Student: The target is a HyaD/HybD family hydrogenase maturation endopeptidase from Gammaproteobacteria.

Target sequence: MPAEIDFLLGDTLDPYPAAEVLVLGLGNCLIEDEGVGVAAIEYLMHHYDFPDEVELLDGGTSGMGLLDDLRNREHVIVLDAVRTGHKPGELVVLKDAQVPAFFRSKVSPHQLALSDVLAVLTLTNEQPGKISVIGVEPVSLKTRVGLSSLVSRQLKPMVEEVILQLSDAGYIVTEKPETSQKQDYYPKQVGM

Starting minibinder: MRREIVRELLRLFEEGSDAALEEFLEALRDNGISDEDLEEARRRWRRGESSIDFAMFIRSLLNR

Predicted starting complex, target first:
Amino acid sequence: MPAEIDFLLGDTLDPYPAAEVLVLGLGNCLIEDEGVGVAAIEYLMHHYDFPDEVELLDGGTSGMGLLDDLRNREHVIVLDAVRTGHKPGELVVLKDAQVPAFFRSKVSPHQLALSDVLAVLTLTNEQPGKISVIGVEPVSLKTRVGLSSLVSRQLKPMVEEVILQLSDAGYIVTEKPETSQKQDYYPKQVGM
Amino acid sequence: MRREIVRELLRLFEEGSDAALEEFLEALRDNGISDEDLEEARRRWRRGESSIDFAMFIRSLLNR
């Protein structure tokens, strides 16, 4: 096996315990609406404080580099652009039995990589206990930075759904005071 | 779980080729999986079963 595979499979170089909940933003900020998941993570980091049991992660377009980040989580909340047959710009929330069908669709490279990572974790019985997907149907996928106006309007609803799911699970999330909200963000990069 | 099976599964996901499939199936055979079950694994892969469903099936074979 190549050294990269050994690193991914169990040469874990990160001994720190993972938070119970991972809020994972996926996407490519260089392809318009494909950046919505990353934009949502940025918004969450700037406007809210989370308890130690909740980790926020900008996963970008990382593939198998997500293996250690997803391993043995109680709950993973995925923020992404999704194509589930709803109207462009529509917010889509998938839970429970809806989530496997989403990953069977194989509609984008980063969805494929995530499903492959989850498959490996399933084989080793290290899969997350629960997965939710909070997504927006893309309107435009041109090669440019920025979200379409319809998808941009769904950013706050996406964020509110994350907060709702965390609150329903008993986690206390507080909004930052206006004076302490950051203008920029530097999210943790997967595989860094 | 045997690291060789996981390594070959990752290779299969990456390459998707018939050669990668046969290497993966050989790793399973080396770990005691019957020819009958290997044929079922081959059928599932070739009909395009999802990565997660495929992994669940393989896990079930390894837990017997």

All structures and effects on binding here are computed predictions, untested by experiment.

The first candidate is p.Phe13Trp. In the binder's helix 1, Phe13 rests against the target's Asp116, Ala119 and Val120. Does the replacement leave affinity intact?

Tutor: No, predicted affinity drops sharply. Trp13 keeps the target's Asp116 and Ala119 but loses Val120, and binder Leu9 loses target Leu123. The larger ring probably fits poorly.

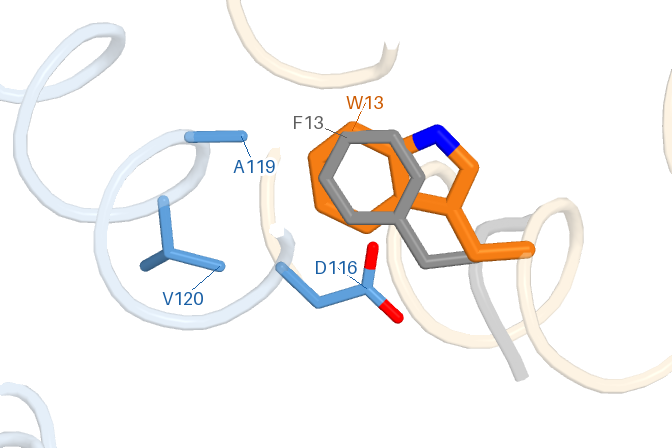
p.Phe13Trp near Asp116, Ala119 and Val120, with the old side chain gray, the new one orange and target residues blue. Here and below, any dashes link polar atoms that lie close in one sampled model; the discussion ignores those that don't recur across predictions.

Student: Binder Arg3, in helix 1, grazes the target's Leu9, Gly10 and Asp11. Claim: p.Arg3Glu binds better than the running best. Agree or disagree?

Tutor: Disagree; it's predicted to be about equal, so Arg3 stays. Glu3 makes no lasting target contact, and the position seems too peripheral for charge reversal to matter.

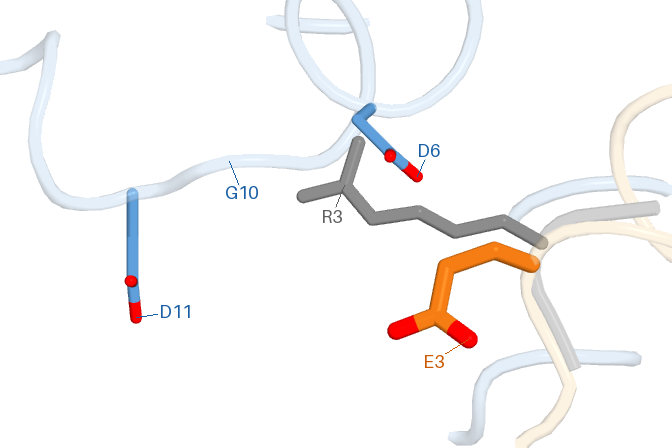
p.Arg3Glu with target Asp6, Gly10 and Asp11.

Student: Verdict on p.Leu10Ile, p.Asp53Ser and p.Arg59Asn together? Binder Leu10, in helix 1, touches target Ile5, Met64 and Val120. In binder helix 4, Asp53 forms a salt bridge with target Arg104, while Arg59 lies against target Thr122 and Leu123, hydrogen-bonding to Asn125 and the Thr122 backbone.

Tutor: Strongly detrimental, as modelled. Ile10 loses target Ile5, Ser53 loses the salt bridge, and Asn59 keeps only target Leu123, though binder Ile52 gains target Ser115. The lost polar bonds are plausible causes, but the replacements aren't separated.

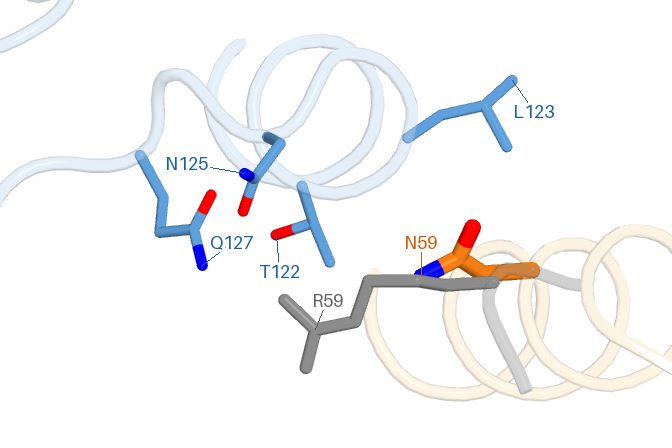
p.Arg59Asn with target Thr122, Leu123, Asn125 and Gln127.

Student: Binder Leu9, in helix 1, touches target Leu123. Does p.Leu9Phe leave affinity intact?

Tutor: Predicted affinity actually increases, making this the running best. Phe9 reaches target Ala119, Val120 and Leu123, probably covering that nonpolar patch more fully. Elsewhere, binder Val6 gains target Thr124, the backbone of binder Gly48 hydrogen-bonds to target Lys106, and binder Phe13 loses target Val120.

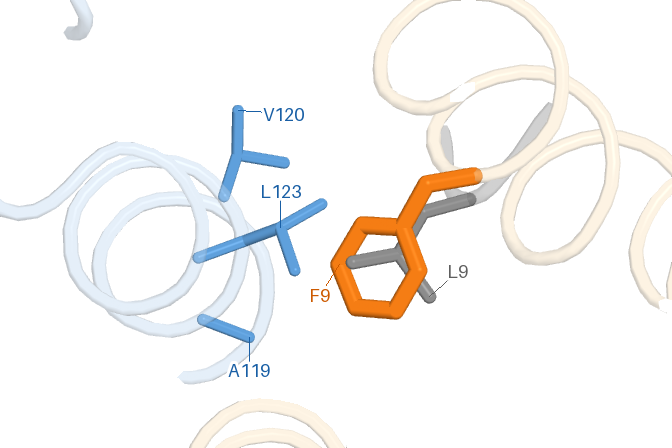
p.Leu9Phe with target Ala119, Val120 and Leu123.

Student: Binder Phe9 covers that patch, Leu10 touches target Met64 and Val120, and Ser51, in helix 4, hydrogen-bonds to target Asp116. Claim: combining p.Phe9Leu, p.Leu10Ile and p.Ser51Val beats the running best. Agree or disagree?

Tutor: Agree, it's predicted to bind better, and all three carry forward. Leu9 retreats to target Leu123, Ile10 keeps leucine's partners, and Val51 trades the hydrogen bond for contact with target Ser115 and Ala119. The changes at binder Val6, Gly48 and Phe13 reverse. Valine's nonpolar packing may help, though no replacement can take sole credit.

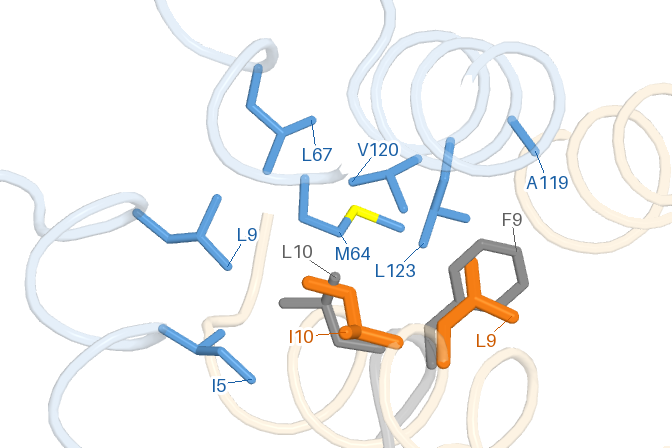
p.Leu10Ile and p.Phe9Leu amid target residues including Met64, Ala119, Val120 and Leu123.

Student: Verdict on p.Ser50His, p.Ala55Gly and p.Met56Ala? The binder's loop residue Ser50 touches target Arg104. In helix 4, Ala55 meets target Ala119 and Thr122, and Met56 also meets that threonine.

Tutor: Strongly detrimental in the prediction. No reliable bound arrangement emerges, so contacts can't explain it. Glycine may loosen the helix, and the smaller residues may leave gaps.

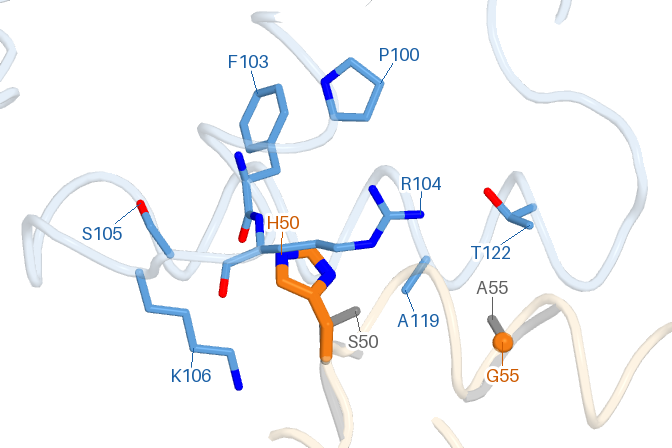
p.Ser50His and p.Ala55Gly, overlaid on the earlier design's pose, near target Arg104, Ala119 and Thr122.

Student: Binder Ile52, in helix 4, nestles against target Phe103, Leu118 and Ala119, and Ala55 against target Ala119 and Thr122. Do p.Ile52Asn and p.Ala55Gln leave affinity intact?

Tutor: No, predicted affinity falls steeply, and the binder's placement is uncertain. Polar amides plausibly suit this largely nonpolar surface poorly, and glutamine may also be too big.

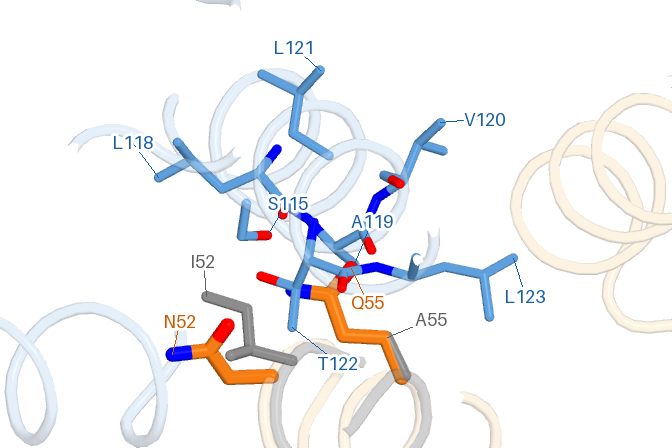
p.Ala55Gln and p.Ile52Asn, overlaid on the earlier design's pose, near target Leu118, Ala119 and Thr122.

Student: Claim: p.Ile52Thr with p.Asp53Glu, altering that same isoleucine and the salt-bridge partner of target Arg104, improves binding. Agree or disagree?

Tutor: Disagree; it's predicted to bind far worse, with no dependable pose. Threonine offers less nonpolar surface, and glutamate holds its charge farther out. Either could be responsible.

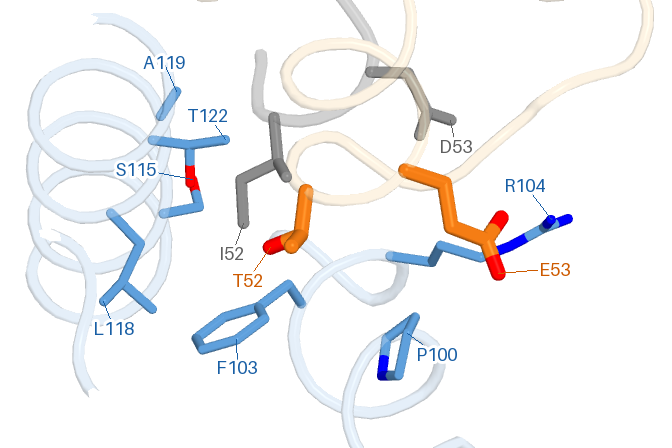
p.Ile52Thr and p.Asp53Glu near target Phe103, Arg104, Leu118 and Ala119.

Student: Verdict on p.Ile10Leu with p.Arg59His? Binder Ile10 touches target Met64 and Val120. Binder Arg59 has its original contacts plus a hydrogen bond to target Gln127.

Tutor: Strongly detrimental, by prediction, and the new contacts are unresolved. Since earlier designs accommodate Leu10, suspicion falls on histidine, which lacks arginine's reach, but that remains an inference.

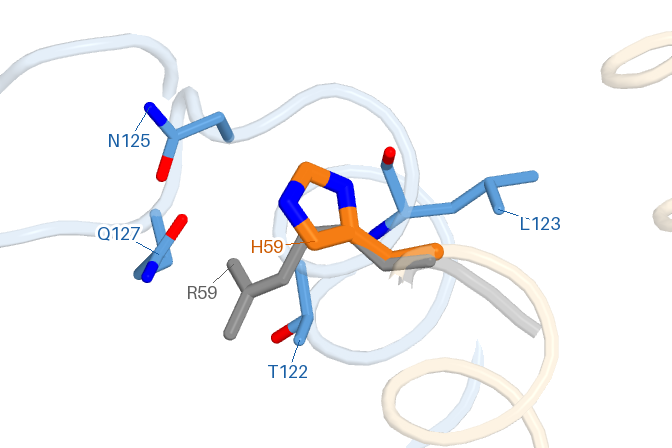
p.Arg59His with target Thr122, Leu123, Asn125 and Gln127.

Student: Binder Phe13 touches target Asp116, Ala119 and Val120, and binder Ser50 touches target Arg104. Do p.Phe13Leu and p.Ser50Pro leave affinity intact?

Tutor: Computed affinity actually rises, and both join the running best. Leu13 touches only target Asp116, and Pro50 still meets target Arg104, so contacts don't explain the gain. Proline might stiffen the loop before helix 4, or leucine might fit more easily.

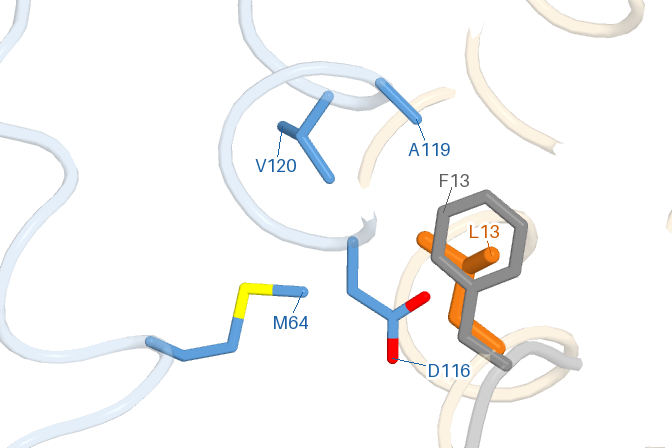
p.Phe13Leu with target Met64, Asp116, Ala119 and Val120.

Student: Binder Ile5, in helix 1, only brushes target Leu123. Claim: p.Ile5Leu makes a better binder. Agree or disagree?

Tutor: Disagree; predicted binding is about equal, and Ile5 stays. Leucine makes the same glancing contact, so its different branching probably matters little.

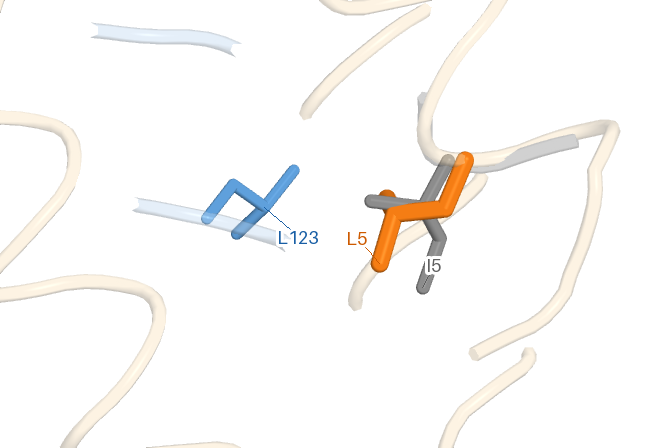
p.Ile5Leu beside target Leu123.

Student: Verdict on p.Asp53His with p.Ala55Ile? Binder Asp53 pairs with target Arg104, and binder Ala55 faces target Ala119 and Thr122.

Tutor: Strongly detrimental, as computed, with no trustworthy placement. Removing the negative charge and crowding the alanine's site could both contribute.

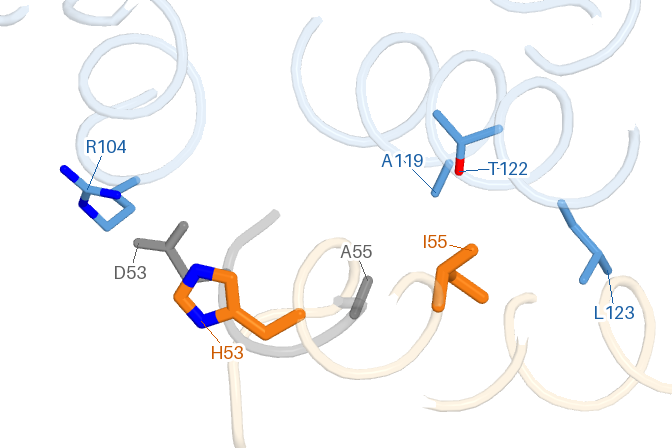
p.Ala55Ile and p.Asp53His with target Arg104, Ala119, Thr122 and Leu123.

Student: Does p.Ala55Val alone, at that same contact with target Ala119 and Thr122, leave affinity intact?

Tutor: No, predicted affinity drops greatly. Val55 adds target Leu123, but binder Val51 loses target Ser115 and Ala119, and binder Ile52 exchanges target Phe103 for Thr122. The extra bulk seems to nudge the start of helix 4 out of place.

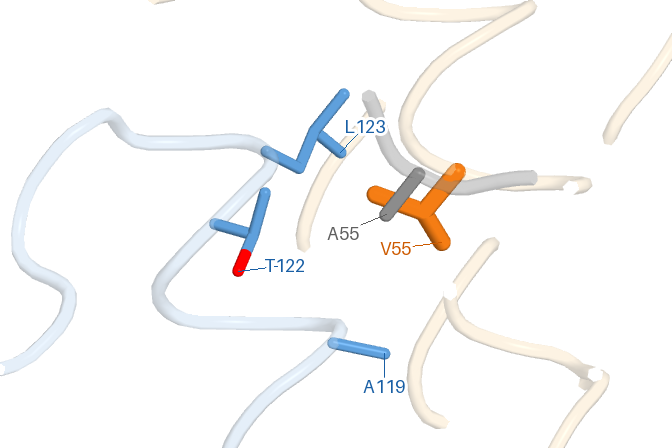
p.Ala55Val with target Ala119, Thr122 and Leu123.

Student: Binder Ser34 sits in a loop without stable target contact. Claim: p.Ser34Thr beats the running best. Agree or disagree?

Tutor: Disagree; it's modelled as about equal, so Ser34 stays. Threonine doesn't engage the target either, which is probably why.

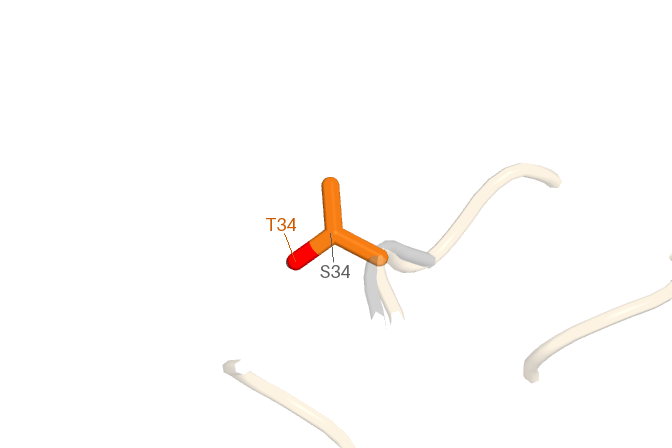
p.Ser34Thr, with the old binder overlaid on the new pose and no target residue near enough to draw.

Student: Verdict on p.Leu9His? Binder Leu9 now touches target Val120 and Leu123.

Tutor: Neutral in the prediction, so Leu9 stays. His9 adds target Ala119, and binder Leu13 gains target Met64. Histidine reaches the same patch as phenylalanine, but the cost of burying a polar ring may cancel the benefit.

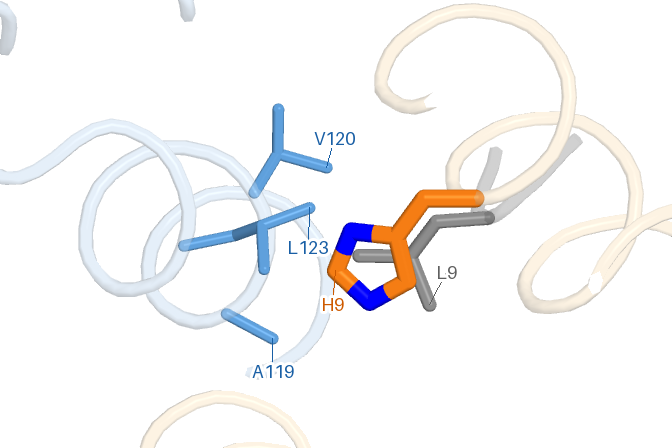
p.Leu9His with target Ala119, Val120 and Leu123.

Student: Binder Asp53 still forms its salt bridge with target Arg104. Does p.Asp53Val leave affinity intact?

Tutor: No, predicted affinity drops. Val53 finds no steady partner, and binder Ile10 loses target Val120. As a lone replacement, this is the clearest sign that the charge pairing helps.

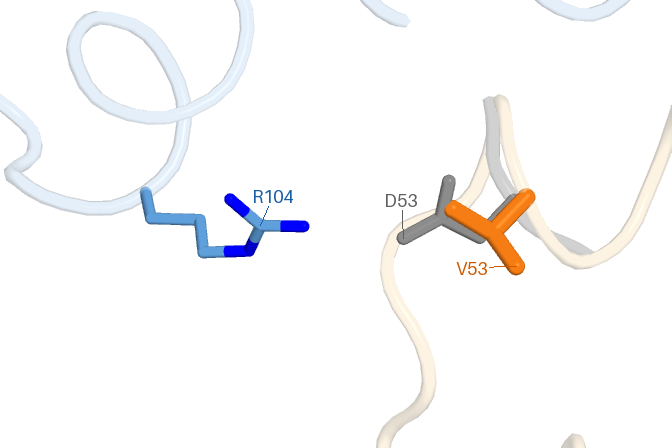
p.Asp53Val beside target Arg104.

Student: Binder Leu13 leans on target Asp116. Claim: the p.Leu13Thr candidate binds better. Agree or disagree?

Tutor: Disagree; it's expected to bind worse. Thr13 still touches target Asp116, so contacts give no explanation. Taken with tryptophan's result, this suggests a preference for moderate nonpolar bulk.

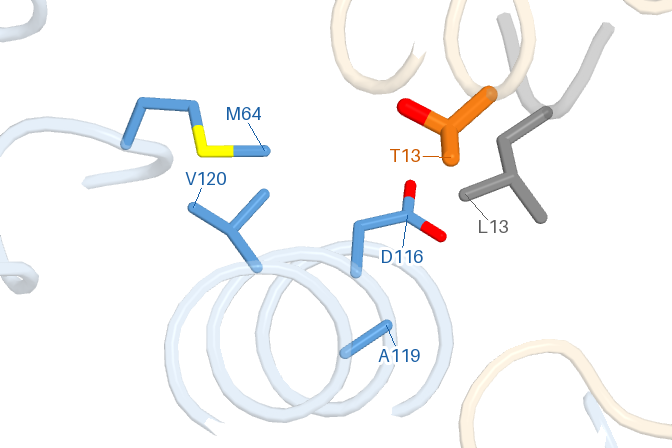
p.Leu13Thr with target Met64, Asp116, Ala119 and Val120.

Student: Verdict on p.Val6Ile? Binder Val6, in helix 1, skims target Val120, Leu123 and Thr124.

Tutor: Neutral, as predicted, so Val6 stays. Ile6 settles against target Thr124, apparently too marginal a contact to matter.

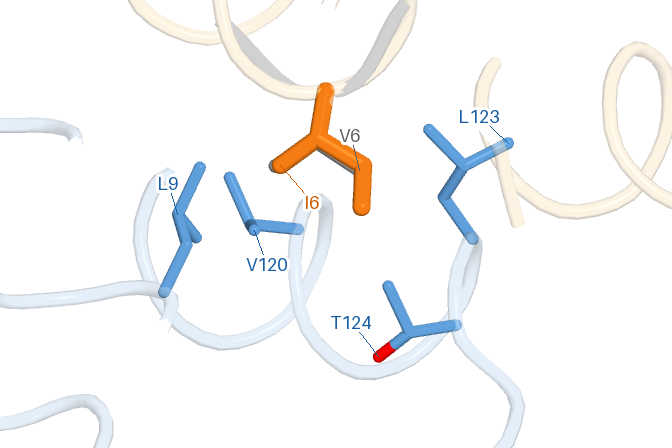
p.Val6Ile, with the old binder overlaid on the new pose, near target Leu9, Val120, Leu123 and Thr124.

Student: Which design is best overall?

Tutor: The one carrying p.Leu10Ile, p.Phe13Leu, p.Ser50Pro and p.Ser51Val. It's predicted to bind far better than the start, with a confidently modelled interface.

Its sequence: MRREIVRELIRLLEEGSDAALEEFLEALRDNGISDEDLEEARRRWRRGEPVIDFAMFIRSLLNR

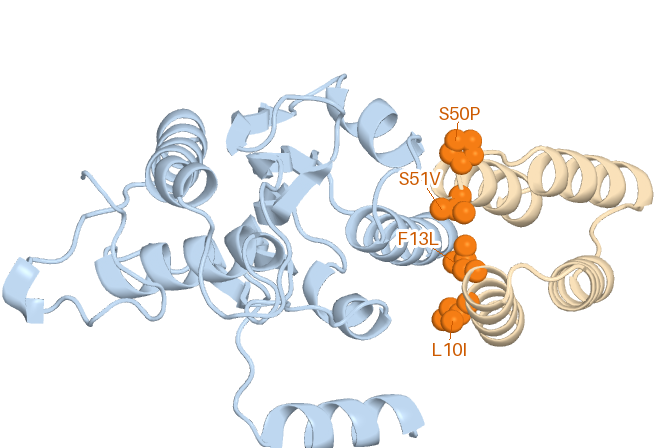
The final complex, with the target pale blue, the binder pale orange and side chains that differ from the start as orange spheres.

Student: What does this target want from a binder?

Tutor: The predictions favor nonpolar coverage of the target helix from Ser115 to Leu123, flanked by polar bonds. On binder helix 4, that means hydrophobic Val51, Ile52, Met56 and Ile58, with Ile52 also reaching target Phe103, and a small alanine at 55. At one end, binder Asp53 supplies a negative charge for target Arg104, which binder Pro50 also touches. At the other, the binder's long Arg59 hydrogen-bonds to target Asn125, Gln127 and the Thr122 backbone.

On binder helix 1, they favor nonpolar residues at 9 and 10, covering target Met64, Val120 and Leu123, and a medium-sized hydrophobic residue at 13. The preferences at 10, 50, 51, 52, 56 and 59 are less certain because they rest on combined replacements, and that at 58 rests on contacts alone.

The predictions argue against enlarging Ala55, removing Asp53's charge, or putting tryptophan or threonine at 13, and more tentatively against making Ile52 polar or shortening Arg59.